# Mutating a helical minibinder against a DUF1801 protein

The target, a DUF1801 domain-containing protein from Methanococcoides: MEDEKQNIFNGLRFILSSYVPPLSVKIDESRRYDIYGTKPVQIGRTKKKDMFFAFIIIQKYHVGFYFSPIYTHKDRFDDATEELLHLLKGKSCFHIKRFNAAVFEDIRQLMDKGIKIYEEEGWV

The starting design, a 65-residue minibinder: NREEIERAVILKAMAIMEEFARKVNELYEKAEENDEEEDDEEEYEELVKQENEAFDELEEEAASQ

A model of the two together, with the target as the first chain:
């Protein structure tokens, strides 16, 4: 349902926005919200201005929550709940189909750990 | 060195994720202009497959080092 997807998106955007700062917003639209780290990274000759953190986007059958730390630092997320892991499709995208406070709290916990990871790496 | 290789792998993974995000966004912007829901789902599933293949190739390359 489009209304439920918009409610899910709005709830997730509210959560993600509480981590700005130290994250920064690259896209802020009614159906898409992208947040990034703020520090440049150089490894050898490769430079990157800022490191992707997460985005949310309303999709046809779900709201997608794409969360890069779940892949790049997967060993840091061994404590993720089975409920949350059932939503994970592929490497870094959670498919969220229902407005669910427990899932939102699980995502808040992902965000807390993700921001600590980015602080440890020097990406924020 | 080892840390530099691991950081390079992370940067490549970021590029894969950013490209996937761009393609998904373009797909659904197009879908809002058209009413072709079945084609959109096939295109999305193909994008997911391409992303998974890119990650598998990256992981194979990293494991060989």
């Amino acid at each position: 349902m489009e209304d439920e997807k918009q409610n899910i998106f709005n709830g997730l955007r509210f959560i993600l926005s509480s981590y700005v700062p130290p994250l920064s917003v690259k896209i802020d639209e009614s159906r898409r919200y992208d947040i990034y780290g703020t520090k440049p990274v150089q490894i050898g000759r490769t430079k990157k201005k800022d490191m992707f953190f997460a985005f949310i986007i309303i999709q046809k059958y779900h709201v997608g929550f794409y969360f890069s730390p779940i892949y790049t630092h997967k060993d840091r997320f061994d404590d993720a709940t089975e409920e949350l892991l059932h939503l994970l499709k592929g490497k870094s995208c959670f498919h969220i189909k229902r407005f669910n406070a427990a899932v939102f709290e699980d995502i808040r916990q992902l965000m807390d750990k993700g921001i600590k990871i980015y602080e440890e790496e020097g990406w924020v | 060195n080892r840390e530099e290789i691991e950081r390079a792998v992370i940067l490549k993974a970021m590029a894969i994720m950013e490209e996937f995000a761009r393609k998904v966004n373009e797909l659904y912007e197009k879908a809002e202009e058209n009413d072709e829901e079945e084609d959109d789902e096939e295109e999305y599933e193909e994008l997911v497959k391409q992303e998974n293949e890119a990650f598998d190739e990256l992981e194979e390359e990293a494991a060989s080092q």

The binder lays two helices across a site built from the target's strands, loops and helices. Helix 1 covers a nonpolar stretch that includes target I43, M51, F52, F55 and Y66, while helix 2 reaches target Y71, K91 and H95. Other basic target residues, among them R31, R32, K48 and K60, also line the site.

All structures and binding effects here are computed, not measured. Each mutant is built from and compared with the reference, meaning the best design so far, beginning with the starting sequence. Mutations are always in the binder.

1. E32Q is predicted to be neutral. In the loop between the binder's helices, E32 forms a salt bridge with target R31, whereas the uncharged glutamine finds no lasting partner. That ion pair appears to add little, and the starting design remains the reference.

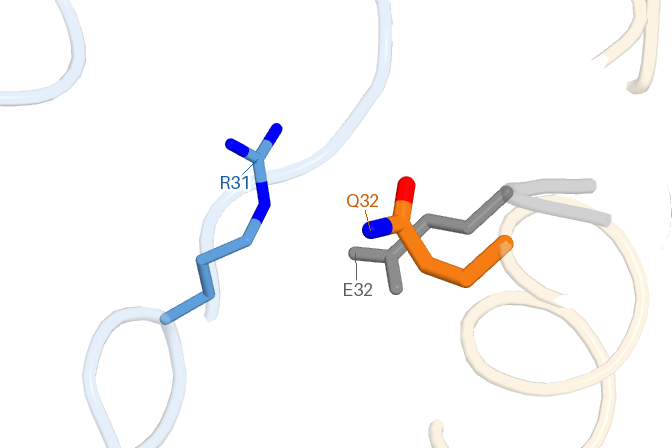
E32Q beside target R31, with the old side chain in gray, the new one in orange and target residues in blue. The close-ups each come from a single predicted structure, whose polar contacts are dashed; the description keeps to bonds found in a majority of the models.

2. A15D is predicted to improve binding. The alanine on helix 1 has no stable contact with the target, but aspartate forms a salt bridge with target K48, a lysine that binder E18 already pairs with in the starting design. Binder M14 also settles against K48. An idle position now offers a complementary charge, which probably explains the gain, and this mutant becomes the reference.

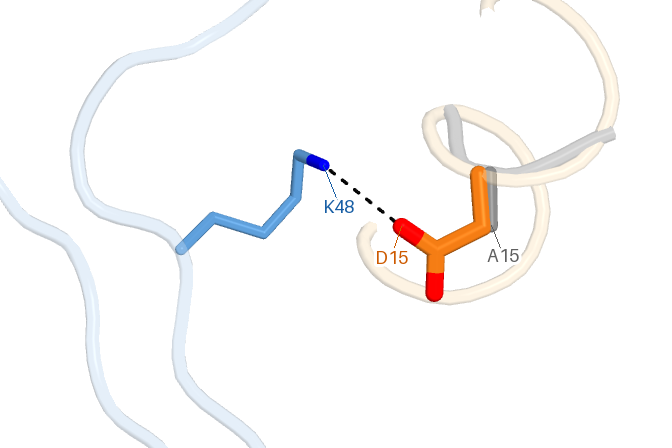
A15D and target K48.

3. With M14E, the model makes binding much less likely. M14, on helix 1, nestles among target K48, M51, F52, S68 and W123. Glutamate hydrogen-bonds to S68 and the backbone of F52 but loses W123. Burying a charge means stripping away its water, and in this largely nonpolar pocket the new bonds probably cannot repay that cost.

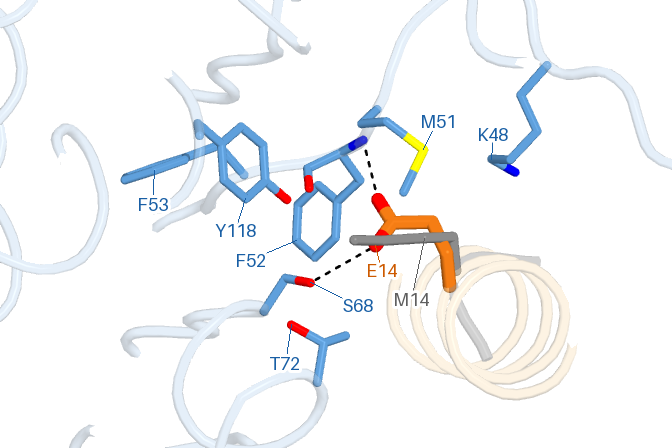
M14E among target residues including K48, M51, F52 and S68.

4. E37T leaves predicted binding about where it was. The glutamate on helix 2 only grazes target K60. The mutant makes a backbone hydrogen bond to that lysine, and neighbouring binder E38 gains a salt bridge to it and a hydrogen bond to target Y61. Added contacts need not make a better design, and the mutation is not kept.

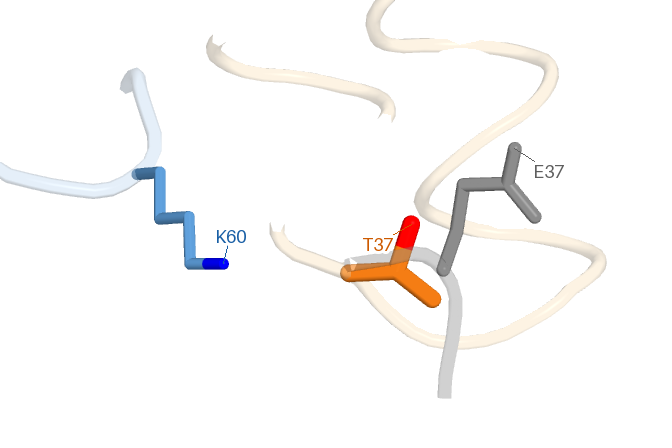
E37T next to target K60.

5. M14F is predicted to be deleterious. Phenylalanine retains the methionine's partners and also reaches target T72 and Y118, so lost contacts are not the explanation. A rigid ring may simply fit this pocket less comfortably than a flexible chain, although it is tolerated better than glutamate.

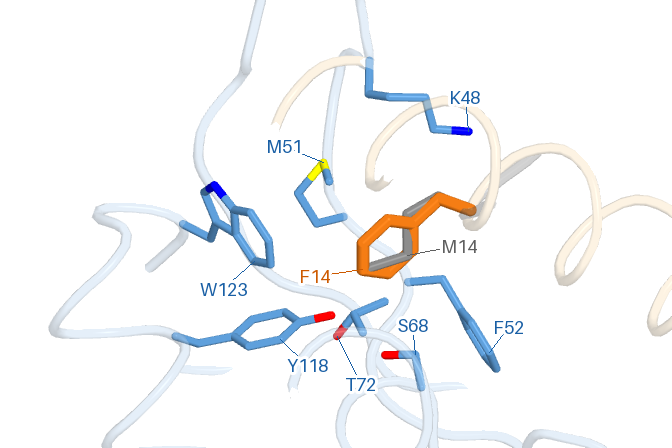
M14F with target M51, F52, T72, Y118, W123 and their neighbours.

6. E18K is predicted to impair binding severely. On helix 1, E18 pairs with target K48 and rests against target F52. Reversing the charge puts a lysine close to K48, and binder M14 loses its hold on target K48, F52 and S68. The repulsion seems to disturb the adjacent pocket as well.

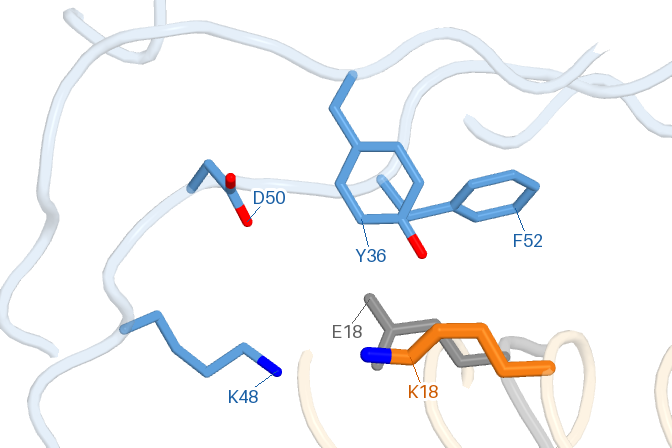
E18K near target Y36, K48, D50 and F52.

7. The Y44S mutant is less likely to bind, by the model. From helix 2, the tyrosine lies against target Q59, H62 and H95 and hydrogen-bonds to target Y66 and H95. Serine also has a hydroxyl, but is apparently too short to deliver it, and manages only a slight contact with Q59.

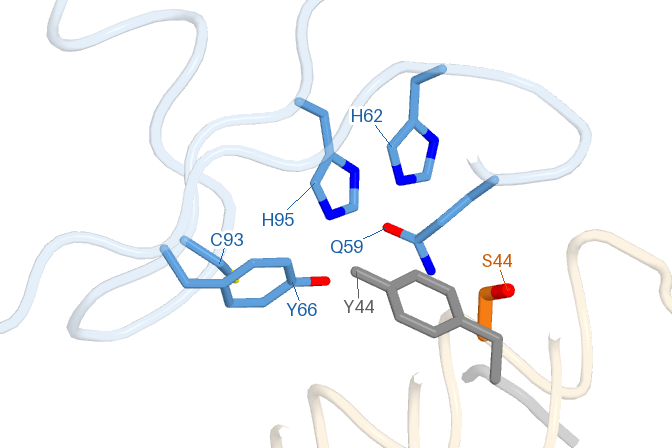
Y44S facing target Q59, H62, Y66, C93 and H95.

8. For E59V, the prediction is strongly deleterious. This helix 2 glutamate hydrogen-bonds to target Y71, while valine merely brushes that residue. Valine's side chain cannot make the bond, and its branched shape is less suited to a helix. Either could contribute, though the small change in contacts hardly accounts for so large a drop.

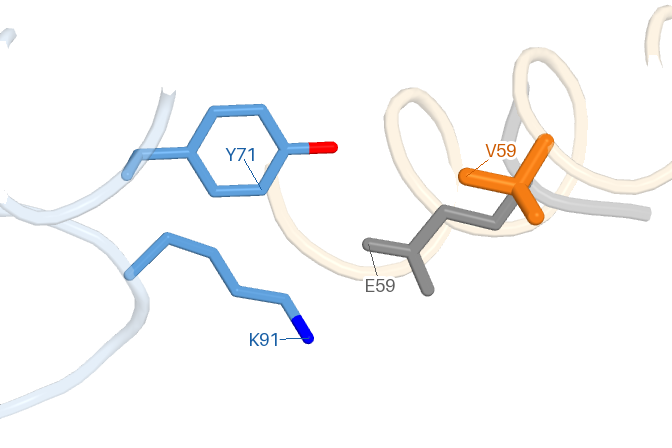
E59V with target Y71 and K91.

9. N25D is predicted to be strongly beneficial. The asparagine on helix 1 simply leans on target R32, whereas aspartate, nearly identical in shape, forms salt bridges with target R31 and R32. The binder also shifts, bringing its K12 against target T46, M17 against target Y71 and E18 against target F55, while giving up some contacts, such as binder V24 with target I57. Matching the arginines' charge plausibly drives the gain, perhaps helped by the new seating. The reference is now A15D/N25D.

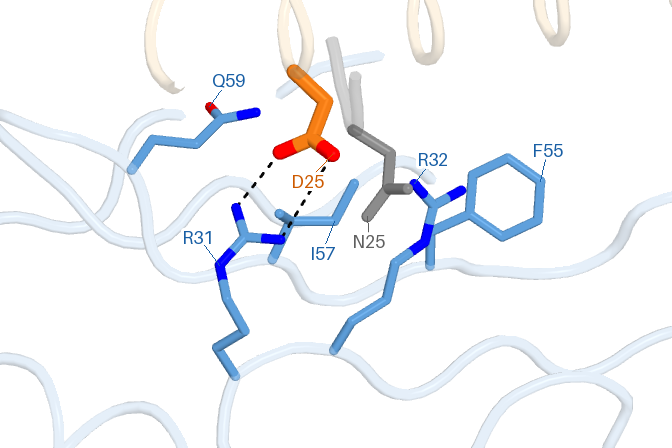
N25D with target R31, R32, F55, I57 and Q59.

10. Y28Q makes binding far less likely in the model. Late in helix 1, Y28 spreads its ring across target Q59, K60, Y61 and H62. Glutamine makes only glancing contact with target R31, I58 and Q59. This turn of the target seems to need a broad surface to rest on, which a slim amide cannot supply.

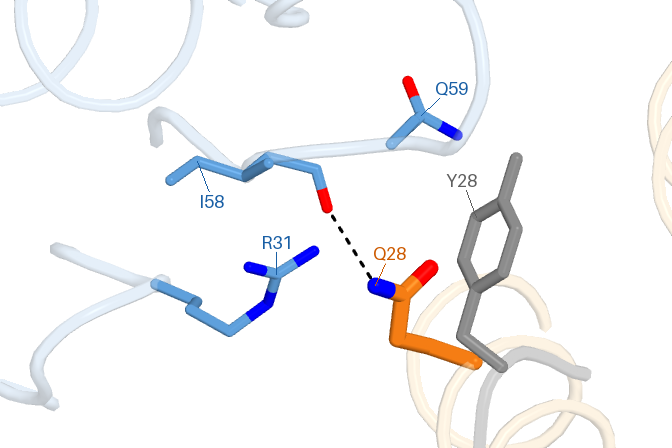
Y28Q near target R31, I58 and Q59, with the old binder laid onto the new pose.

11. M17F is predicted to be highly deleterious. The helix 1 methionine touches target F52, S68 and Y71, and phenylalanine keeps these while adding target S92. Further along, however, binder E4, K12 and E18 part from target I43, T46 and F52, respectively. The stiffer, bulkier ring may keep the helix from lying as closely along the site.

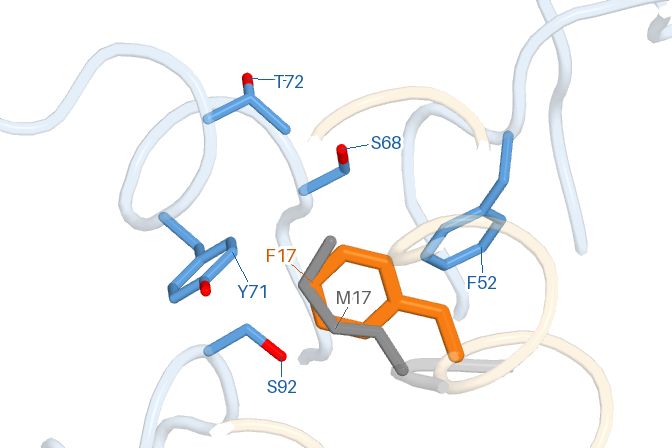
M17F among target F52, S68, Y71, T72 and S92.

12. D25Y is expected to impair binding sharply. Tyrosine lies against target R32 and I57 and hydrogen-bonds to the target's E29, but the salt bridges to target R31 and R32 are gone. With asparagine and tyrosine both well behind aspartate, negative charge looks more valuable here than contact area.

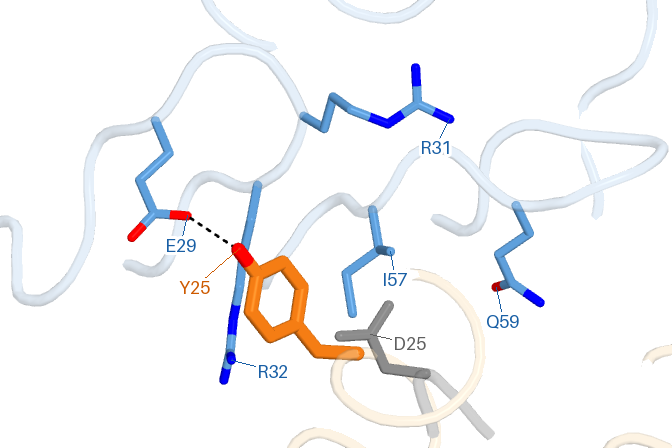
D25Y with target E29, R31, R32, I57 and Q59.

13. The model finds N52E less likely to bind. The helix 2 asparagine scarcely reaches target K91, and glutamate makes fuller contact without forming a salt bridge. Meanwhile, binder E51 loses its hydrogen bond to the K91 backbone, which may be the cost. Placing an acid near a lysine does not guarantee a useful pair.

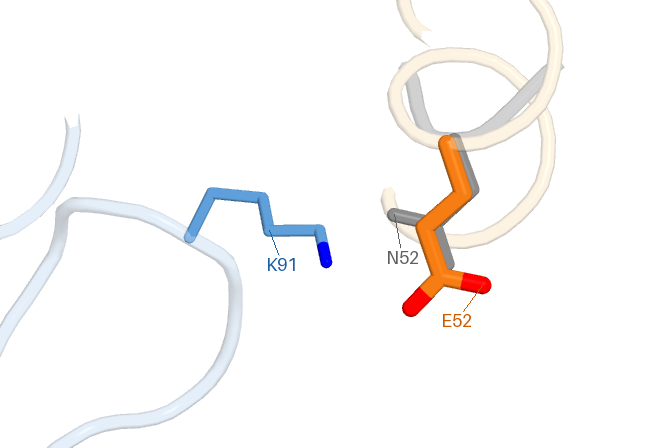
N52E beside target K91.

14. D15E is predicted to be strongly deleterious. The charge is unchanged and the side chain is just one methylene longer, yet the salt bridge to target K48 disappears and glutamate finds no other steady partner. Binder E4 and K12 also lose target I43 and T46. The pairing with K48 seems to depend on aspartate's shorter reach.

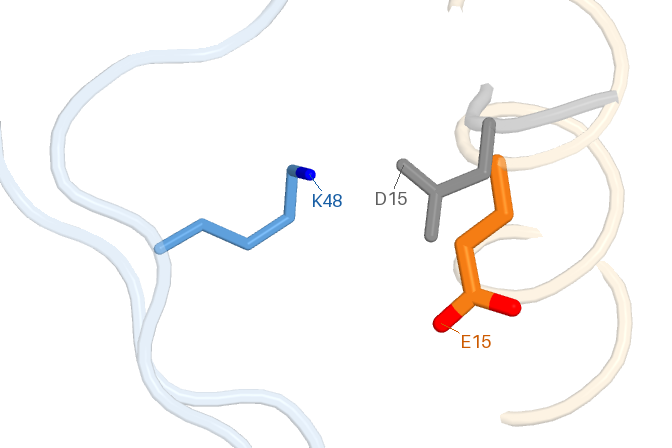
D15E and target K48.

15. F55Y greatly impairs predicted binding. On binder helix 2, either ring sits against target Y71 and K91, so the local contacts do not explain the result. The added hydroxyl gains no hydrogen bond to the target and may be awkward to accommodate. Helix 1 also loses contacts, including those of binder E4 and K12.

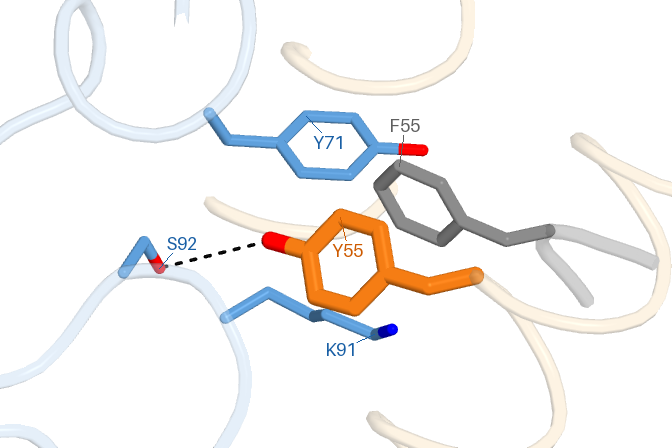
Binder mutation F55Y with target Y71, K91 and S92.

16. The R7Y mutant is much less likely to bind, by the model. Early in helix 1, arginine lays its long stem on target I43 and forms a salt bridge with target E121. Tyrosine still reaches both, but offers E121 a hydrogen bond in place of an opposite charge. This acidic spot in a largely basic site appears to prefer a cation.

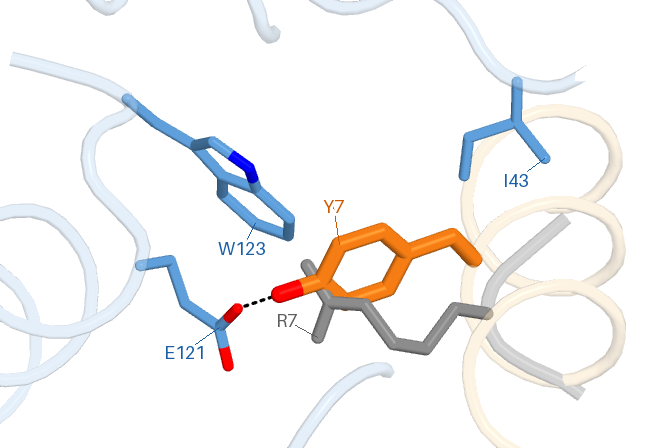
R7Y near target I43, E121 and W123.

17. K12L is predicted to impair binding. Lysine and leucine both rest on target T46 from helix 1, and no contact is lost, leaving no clear cause. One possibility is that this position at the rim suits a side chain that is comfortable in water.

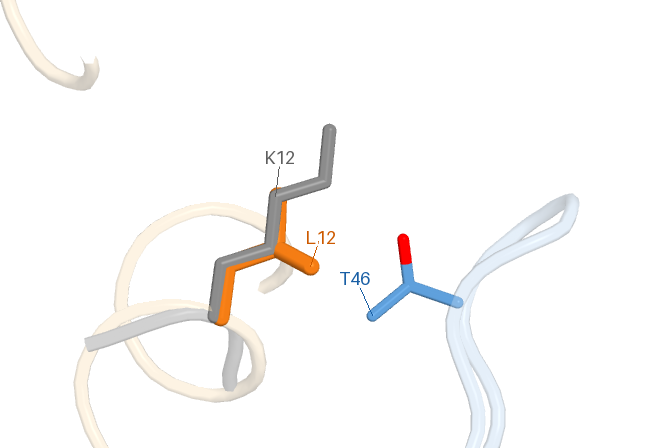
K12L beside target T46.

18. E36D comes out neutral in the prediction. Either acid in this binder loop only skims target Y61, so shortening the side chain presumably has little to disturb. The reference stays as it is.

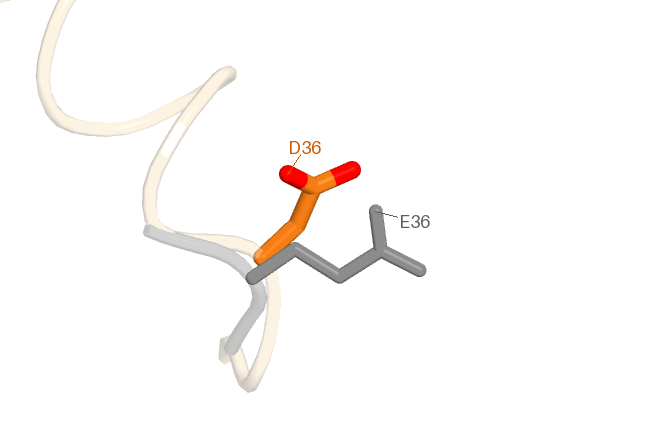
E36D, with no target residue close enough to be drawn.

19. D15T is predicted to impair binding markedly. Threonine still reaches target K48, but through a hydrogen bond instead of a salt bridge, and helix 1 loses contacts at binder E4, K12 and M17. Taken with alanine and glutamate, this suggests that position 15 needs both a negative charge and a short side chain.

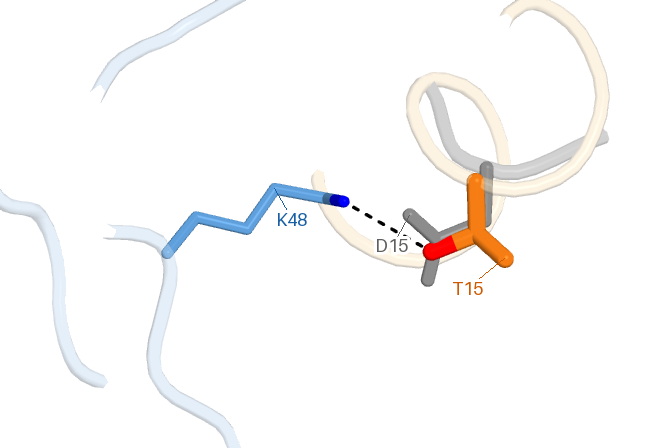
D15T and target K48.

The best design overall is A15D/N25D, which the model places confidently on the target and finds far more likely to bind than the start: NREEIERAVILKAMDIMEEFARKVDELYEKAEENDEEEDDEEEYEELVKQENEAFDELEEEAASQ

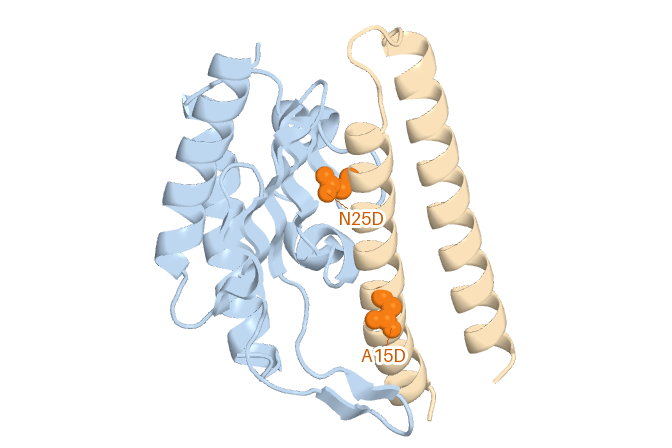
The whole final complex, with the target in pale blue, the binder in pale orange and the changed side chains, D15 and D25, as orange spheres.

Against this target, the predictions favor a helix with a nonpolar face bordered by well-placed charges. On the binder, that means aspartate at 15 and glutamate at 18 for target K48, aspartate at 25 for target R31 and R32, and arginine at 7 for target E121. They favor flexible methionines at 14 and 17 over the patch around target F52 and S68. Aromatic rings carry much of the rest: tyrosine at 28 against target Q59 to H62, tyrosine at 44 by target H95, and phenylalanine at 55 against target Y71 and K91. Binder K12, N52 and E59 also fare better than the replacements tried, for less certain reasons.

The predictions argue against a negative charge in the pocket at binder position 14, phenylalanine in place of either methionine, a positive charge facing target K48, and smaller polar residues in place of the interface tyrosines. Even conservative swaps such as D15E and F55Y carry large predicted costs, while the changes tried at binder positions 32, 36 and 37 make little difference. Both predicted gains come from putting a short acid where an uncharged binder residue sits within reach of a basic target side chain.